Researcher: A proline sits just past an exposed strand of our target, the ParE-like toxin domain protein of a type II toxin-antitoxin system from Bacillota. A 65-residue minibinder is modelled around it, pairing one strand with the target's and laying its first helix alongside.

The target is: MMYKAVLLPRAEKQLRKLKDRGLIQEFRECLREICEQPSRKSKVGDLQGVWAHGFSYRGVSYRVAYFLDREKQTVYVIGLGSHEGFWEEIKRYLK

The starting binder is: MKKIIKLMKKFNKLYELALKEYPDKEELIESAPMIRLDDDDNTLYFLDEDSTDDTDAVLTVKDPQ

In silico complex, binder last:
Amino acid sequence: MMYKAVLLPRAEKQLRKLKDRGLIQEFRECLREICEQPSRKSKVGDLQGVWAHGFSYRGVSYRVAYFLDREKQTVYVIGLGSHEGFWEEIKRYLK
Amino acid sequence: MKKIIKLMKKFNKLYELALKEYPDKEELIESAPMIRLDDDDNTLYFLDEDSTDDTDAVLTVKDPQ
């Protein structure tokens, strides 16, 4: 059973700013992996209830932060970022 | 976590509105691989696998409030 991906406002705005179609495609593939097997290859983030799933694109490590609602089979995508500083930005946004 | 809870509630309200207002599109709504929540406009954009932004949405649902 496959979860649906909901891009919350921060993630929605980040997607609008991406100009590299290859990066957009890798992000979409990352979301598909999350939705097919939520949390399986993801790591618990610094915030309670928030997961992170990583991918690499052209030598840059990216992470996708998401919140998981298993009852409604929904992945809420909070944001996308590079490795360093990512969690501090997510914490600030969620505060 | 308060912000996430608020956003999840907003999404679920709009999602239920979509199912209520478009019963003939239930399969499209339930099968959409990606949904974008625009908090500023209280709008959901339902996207298929080929959509790149909200102008390519296969269904747009807006809360009239």
């Amino acid at each position: 059973m496959m979860y649906k991906a909901v891009l919350l406002p921060r993630a929605e705005k980040q997607l609008r700013k991406l100009k590299d179609r290859g990066l957009i495609q890798e992000f979409r593939e990352c979301l598909r992996e999350i939705c097919e097997q939520p949390s399986r290859k993801s790591k618990v983030g610094d915030l309670q209830g928030v997961w992170a799933h990583g991918f690499s694109y052209r030598g840059v490590s990216y992470r996708v932060a998401y919140f998981l609602d298993r009852e409604k089979q929904t992945v809420y995508v909070i944001g996308l970022g590079s490795h360093e500083g990512f969690w501090e930005e997510i914490k600030r946004y969620l505060k | 976590m308060k912000k996430i809870i608020k956003l999840m509630k907003k999404f679920n309200k709009l999602y239920e509105l979509a199912l209520k207002e478009y019963p003939d599109k239930e399969e499209l709504i339930e099968s959409a691989p990606m949904i974008r929540l625009d908090d500023d406009d209280n709008t959901l954009y339902f996207l298929d696998e080929d959509s790149t932004d909200d102008t390519d949405a296969v269904l747009t649902v807006k809360d009239p409030q």

Modeller: Every gain, loss or lack of effect here is estimated by computation rather than measured, as are the structures.

Researcher: Take the binder mutant F11I+L37R+T52R. Phe11 rests on target Lys4, Val6 and Tyr76. Leu37 pairs its backbone with target Leu7 and touches Pro9, while Thr52 grazes target Leu15 and Arg28.

Modeller: It is predicted to be very harmful. Ile11 reaches only target Val6, Arg37 has no steady partner, and Arg52 nears the like-charged target Arg21. Lost packing, lost strand pairing and repulsion may all contribute.

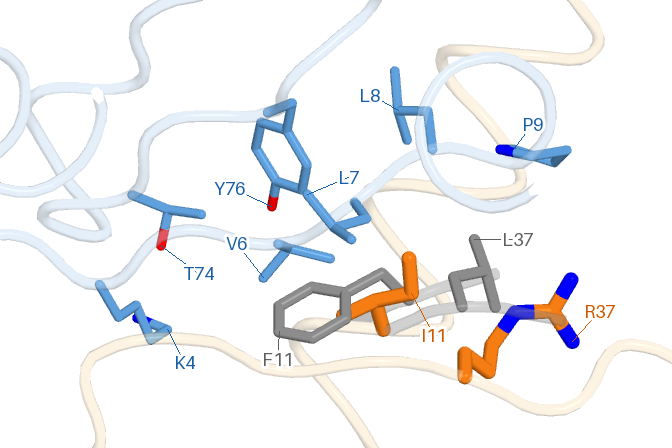
F11I and L37R near target Val6, Pro9 and Tyr76, with old side chains gray, new ones orange and target residues blue. In every panel, a dashed line is a polar contact in that particular model; only those that persist from model to model count as bonds in the text.

Researcher: And M1V+K3I+M8W? Met1 touches target Val50 and Phe67, Lys3 hydrogen-bonds to the backbone of target Tyr93, and Met8 lies against target Phe67, Asp69 and Tyr76.

Modeller: That is predicted to be harmful. Val1 and Ile3 shift to target Leu94, and Trp8 hydrogen-bonds to target Asp69 and Tyr76. These gains probably fail to repay the contacts lost with target Phe67 and Tyr93.

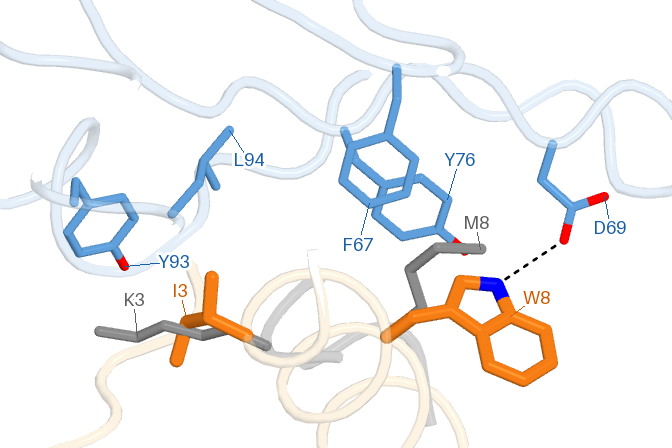
M8W and K3I near target Phe67, Tyr76 and Tyr93.

Researcher: What about K3N+I35W? Lys3 also leans on target Tyr93. Ile35, in the binder's strand, pairs with target Ala5 and Leu7 and touches Val6.

Modeller: The pair is predicted to be helpful and becomes the working design. Asn3 keeps the hydrogen bond, while Trp35 keeps the pairing and spreads over target Lys4, Ala5 and Val6. Broader cover may help, though neither mutation is isolated.

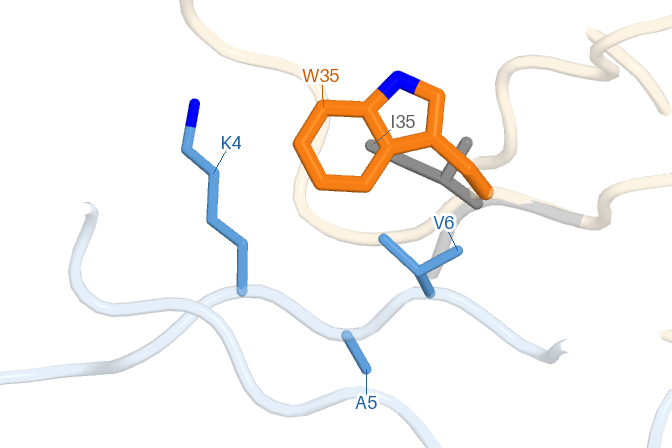
I35W beside target Lys4, Ala5 and Val6.

Researcher: Consider L7K+A32L. The binder's helical Leu7 touches target Pro9 and Tyr93, and the backbone of loop residue Ala32 hydrogen-bonds to target Lys4.

Modeller: The predicted effect is very harmful, and the binder cannot be placed reliably. Lysine may be costly to bury there, or leucine may crowd the loop.

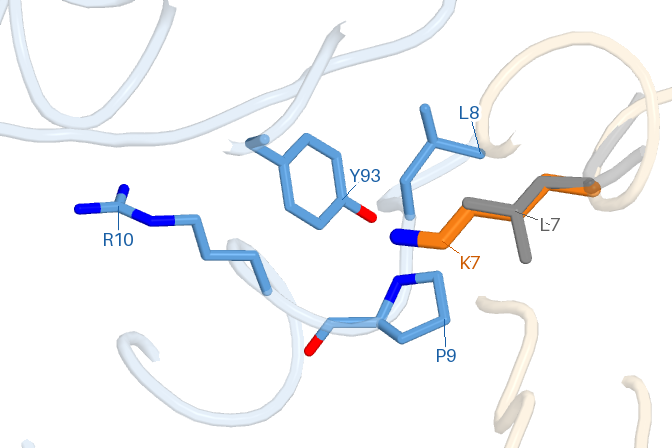
L7K, overlaid on the earlier pose, near target Pro9, Arg10 and Tyr93.

Researcher: D39F+E49D changes binder loops. Asp39 rests against target Pro9, and Glu49 forms a salt bridge with target Arg32.

Modeller: Together they are predicted to be very harmful. No dependable arrangement emerges, so contacts cannot explain it. Perhaps the loop needs aspartate at 39 to turn.

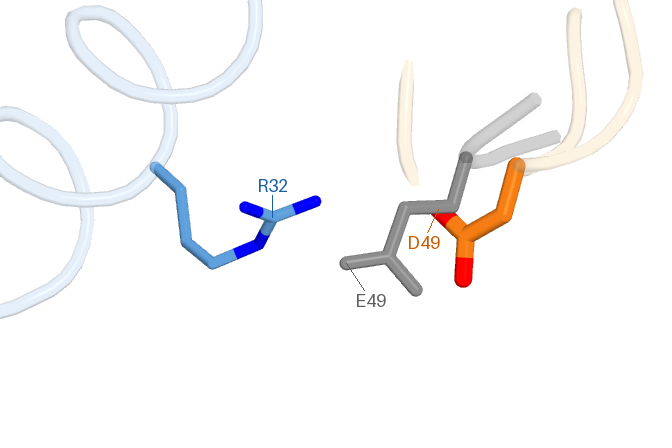
E49D, overlaid on the earlier pose, beside target Arg32.

Researcher: How does A32L+L37F fare? Ala32 bonds to target Lys4, and Leu37 meets target Leu7 and Pro9.

Modeller: It is predicted to be very harmful, leaving the binder's position uncertain. Extra bulk at either end of the strand could obstruct pairing.

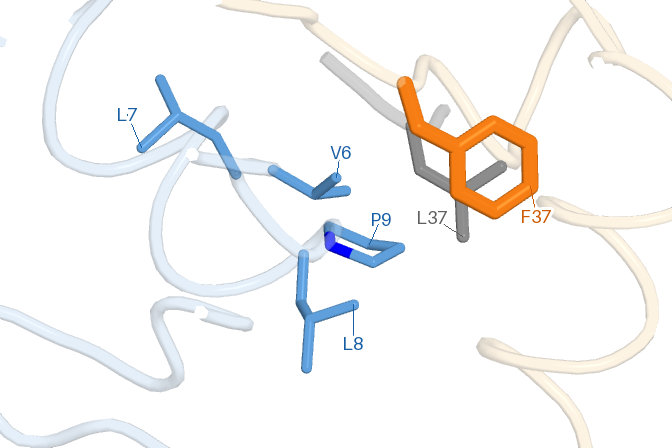
L37F near target Leu7, Leu8 and Pro9.

Researcher: And M8H+F11W in the first helix? Met8 touches target Phe67 and Tyr76, and Phe11 touches target Val6.

Modeller: Predictions make it very harmful, with no trustworthy complex. Histidine may be too polar for this greasy patch, or tryptophan too large.

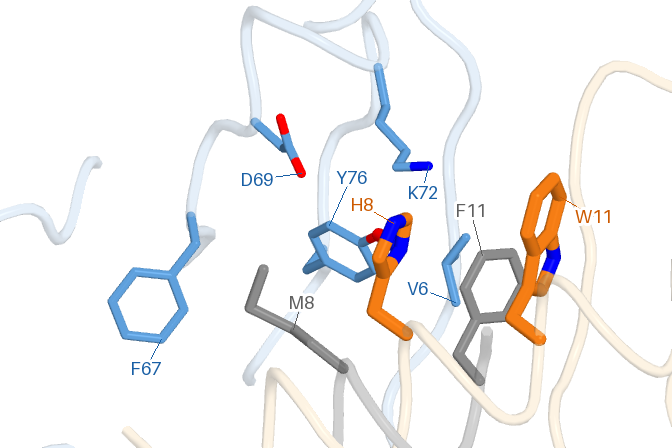
M8H and F11W near target Val6, Phe67 and Tyr76.

Researcher: L37I+D39S alters two binder residues that touch target Pro9.

Modeller: It is predicted to be very harmful, and the docking is unresolved. Isoleucine branches nearer the backbone and might fit poorly, but losing Asp39 could equally be responsible.

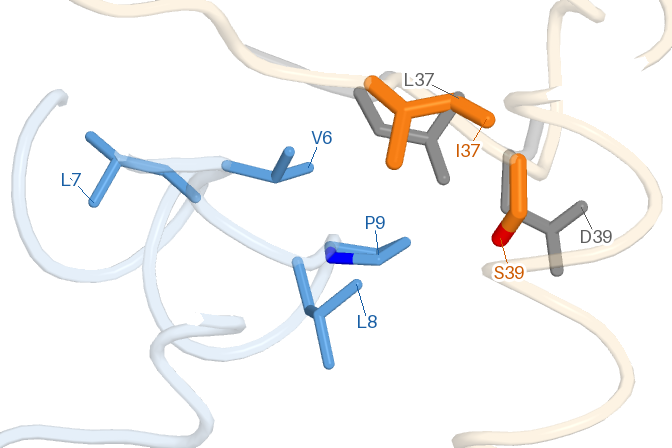
L37I and D39S, overlaid on the earlier pose, near target Leu7 and Pro9.

Researcher: What of L7M+L37M? Both binder leucines lie against target Pro9.

Modeller: This mutant is predicted to be very harmful and has no reliable placement. Methionine is also hydrophobic, which suggests that leucine's shape matters at one position or both.

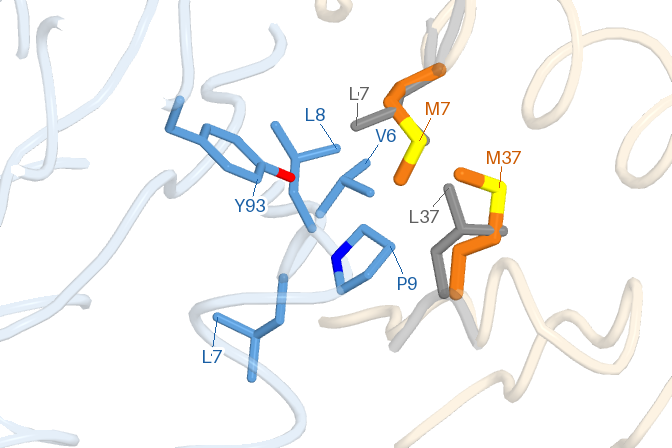
L7M and L37M, overlaid on the earlier pose, near target Pro9 and Tyr93.

Researcher: Take W35Q+D50E. Trp35 covers target Lys4 through Val6, and loop residue Asp50 brushes target Arg28.

Modeller: The prediction is very harmful, without a credible pose. Polar glutamine probably covers target Val6 poorly, although Glu50 cannot be cleared.

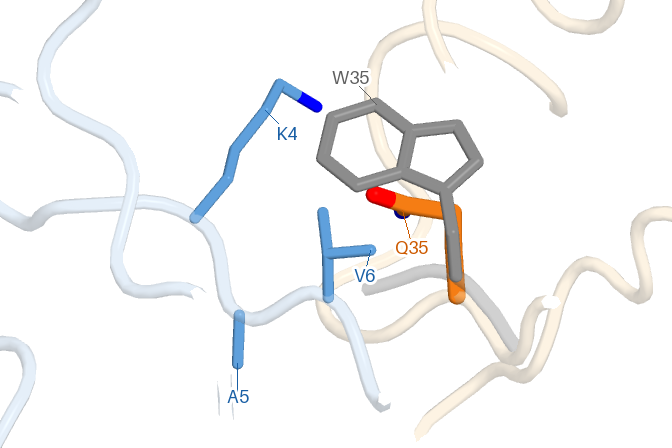
W35Q beside target Lys4, Ala5 and Val6.

Researcher: And N3Y+F11V+D40Q? Asn3 bonds to the backbone of target Tyr93, Phe11 touches target Val6, and loop residue Asp40 forms a salt bridge with target Lys13.

Modeller: These are predicted to be harmful. Tyr3 leans on target Tyr93 and Val11 still reaches target Val6, but the hydrogen bond and salt bridge disappear, which plausibly explains the decline.

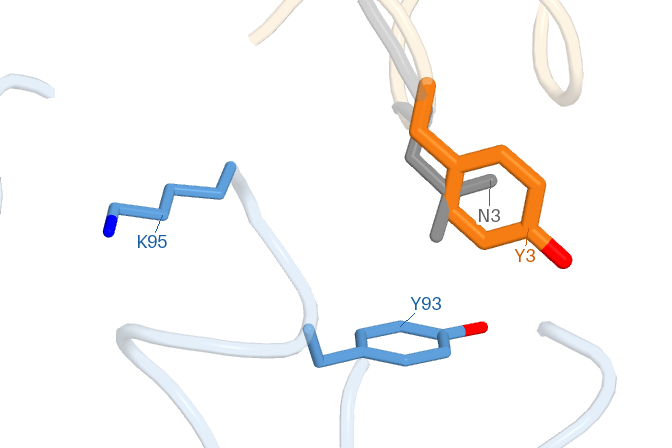
N3Y near target Tyr93 and Lys95.

Researcher: What about L7M+A32F+E49D? Binder Leu7 touches target Pro9 and Tyr93, Ala32 bonds to target Lys4, and Glu49 pairs with target Arg32.

Modeller: It is predicted to be very harmful. Met7 trades target Tyr93 for Leu8, Phe32 only grazes target Lys4, and Asp49 keeps its bridge. Binder Asp40 loses target Lys13, so lost polar contacts may contribute.

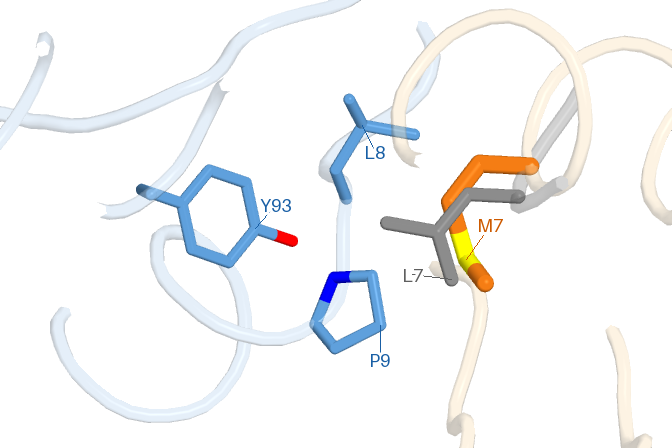
L7M near target Leu8, Pro9 and Tyr93.

Researcher: Consider L7D+E26K. Binder Leu7 has those same contacts, while Glu26, in the second helix, has no steady target partner.

Modeller: The combination is predicted to be helpful and is carried forward. Asp7 sits against target Leu8 and Pro9 and hydrogen-bonds to Tyr93, and binder Leu37 gains target Leu8. A carboxylate accepts a hydrogen bond that leucine cannot, a plausible benefit, though Lys26 could act indirectly.

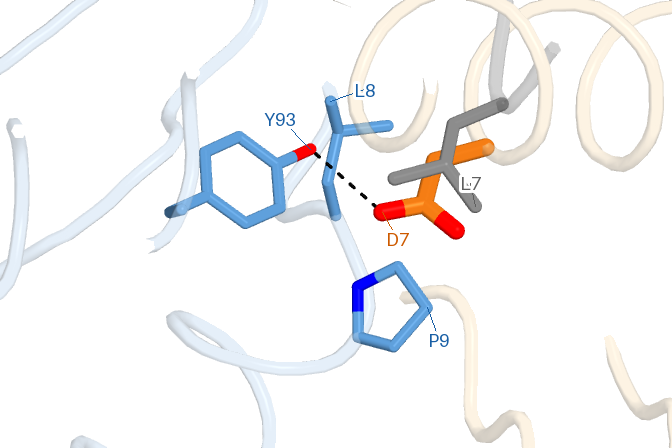
L7D near target Leu8, Pro9 and Tyr93.

Researcher: Then D7F+W35F+D38K? Asp7 has that bond, Trp35 covers target Val6, and strand residue Asp38 lies near the like-charged target Glu12.

Modeller: That set is predicted to be harmful. Phe7 keeps the packing without the bond, and Phe35 keeps the strand pairing. Lys38 bridges to target Glu12 but approaches Arg16. The lost bond and new repulsion may outweigh the bridge.

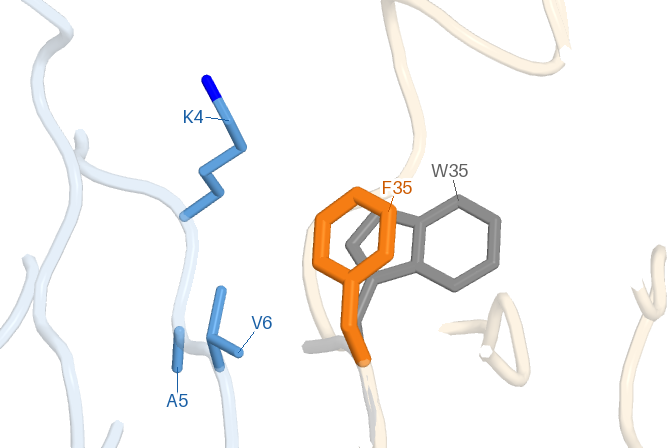
W35F beside target Lys4, Ala5 and Val6.

Researcher: And I4L+W35I+D53E? Helical Ile4 touches target Phe67, Ile78 and Tyr93, Trp35 covers target Val6, and loop residue Asp53 skims target Arg21.

Modeller: Predicted to be helpful, this becomes the working design. Leu4 exchanges target Ile78 for Leu94, the restored Ile35 keeps the strand contacts, and Glu53 has no steady partner. Binder Met1 leaves target Phe67 but gains a backbone bond to Lys95, so a better seat on the target's tail may be the reason.

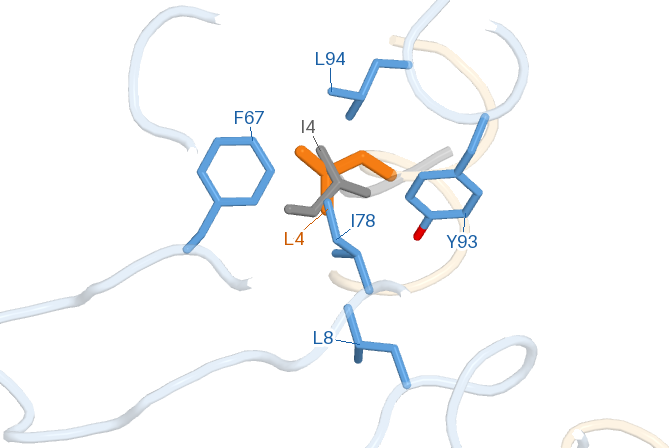
I4L among target Phe67, Ile78, Tyr93 and Leu94.

Researcher: What of M1K+Y15Q+I35M? Met1 pairs with target Leu94 and Lys95, helical Tyr15 grazes target Lys4, and Ile35 covers target Val6.

Modeller: It is predicted to be harmless, about level, so the working design stays. Lys1 keeps the backbone bond to target Leu94, Gln15 lacks a steady contact, and Met35 reproduces isoleucine's contacts. Position 35 seems to accept several hydrophobic shapes.

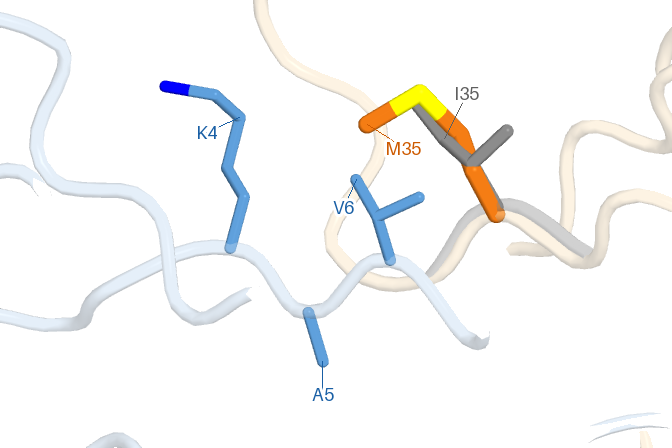
I35M beside target Lys4, Ala5 and Val6.

Researcher: Take N12E+D50S+T52L. Helical Asn12 just reaches target Lys72, Asp50 has no steady partner, and Thr52 rests on target Arg28.

Modeller: These are predicted to be helpful, and all are kept. Binder Glu12 forms a salt bridge with target Lys72, Ser50 brushes target Arg28, and Leu52 nestles among target Leu15, Phe27, Arg28 and Leu31. Both the charge pair and the covering of that largely hydrophobic patch are likely contributors.

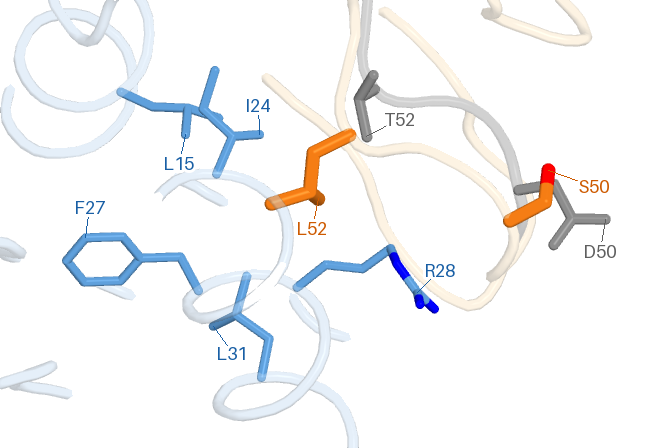
T52L and D50S near target Leu15, Phe27, Arg28 and Leu31.

Researcher: How about F11R+D39Y+D40M? Phe11 touches target Val6 and Tyr76, Asp39 meets target Pro9, and Asp40 bridges to target Lys13.

Modeller: The mutant is predicted to be very harmful. Arg11 retains only target Val6, Tyr39 stays on target Pro9, and Met40 loses the bridge. A charge on the hydrophobic patch and the missing ion pair probably both cost something.

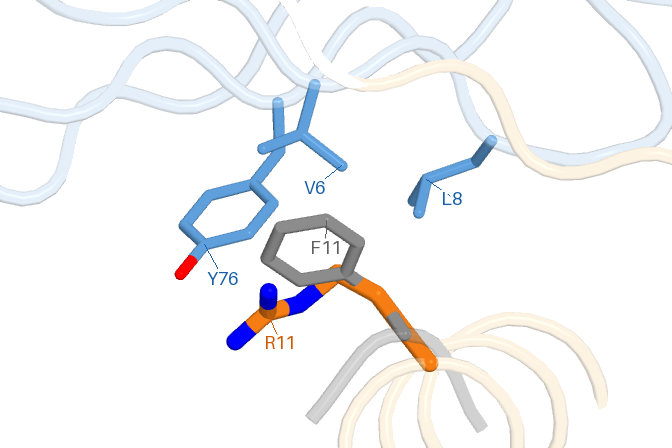
F11R near target Val6, Leu8 and Tyr76.

Researcher: And L4N+D38N? Leu4 touches target Phe67, Tyr93 and Leu94, while Asp38 bridges to target Arg16 close to target Glu12.

Modeller: This is predicted to be harmless but no gain, and is not kept. Asn4 holds the same neighbours, and Asn38 touches target Glu12 and hydrogen-bonds to Arg16. Shedding an attraction and a repulsion together may roughly cancel.

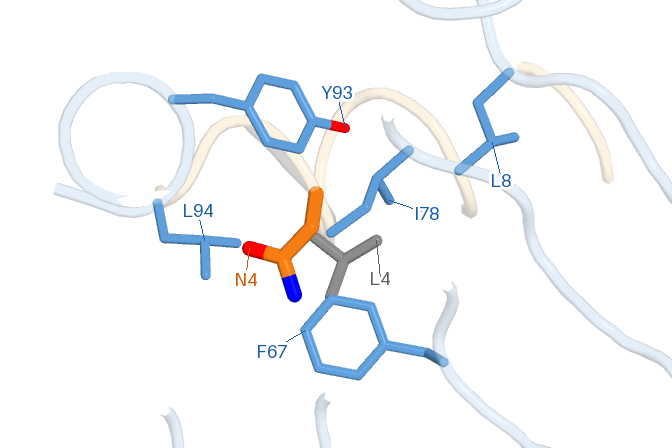
L4N among target Phe67, Tyr93 and Leu94.

Researcher: Which design comes out best?

Modeller: The one carrying K3N+I4L+L7D+N12E+E26K+D50S+T52L+D53E. It is predicted to be far better than the start, with a confidently modelled interface.

Its sequence is: MKNLIKDMKKFEKLYELALKEYPDKKELIESAPMIRLDDDDNTLYFLDESSLEDTDAVLTVKDPQ

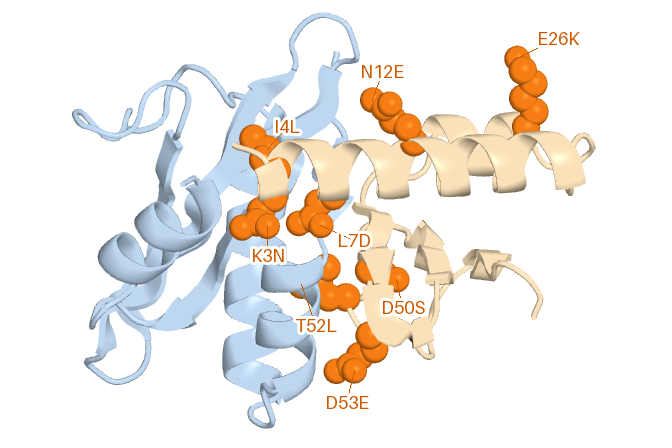
The whole final complex, with the target pale blue, the binder pale orange and side chains that differ from the start as orange spheres.

Researcher: What does this target want from a binder?

Modeller: Mutations come in groups, so individual preferences are inferences. The predictions favor a strand paired with target Ala5 and Leu7, carrying a hydrophobic residue at binder position 35 and leucine at 37. After it, binder Asp39 meets target Pro9 and Asp40 pairs with target Lys13.

In the binder's helix, they favor Met8 and Phe11 over the target's Val6 and Tyr76 patch, Asn3 and Asp7 hydrogen-bonding to target Tyr93, and glutamate at 12 facing target Lys72. Binder Leu52 adds hydrophobic cover near target Phe27, while positions 1, 4, 15 and 38 appear more forgiving.

They disfavor bulk at binder position 32, glutamine at 35, arginine at 52 and loss of the acids at 39 and 40. Every mutant replacing binder Phe11 or Leu37 is predicted to be harmful, even when the replacement is hydrophobic.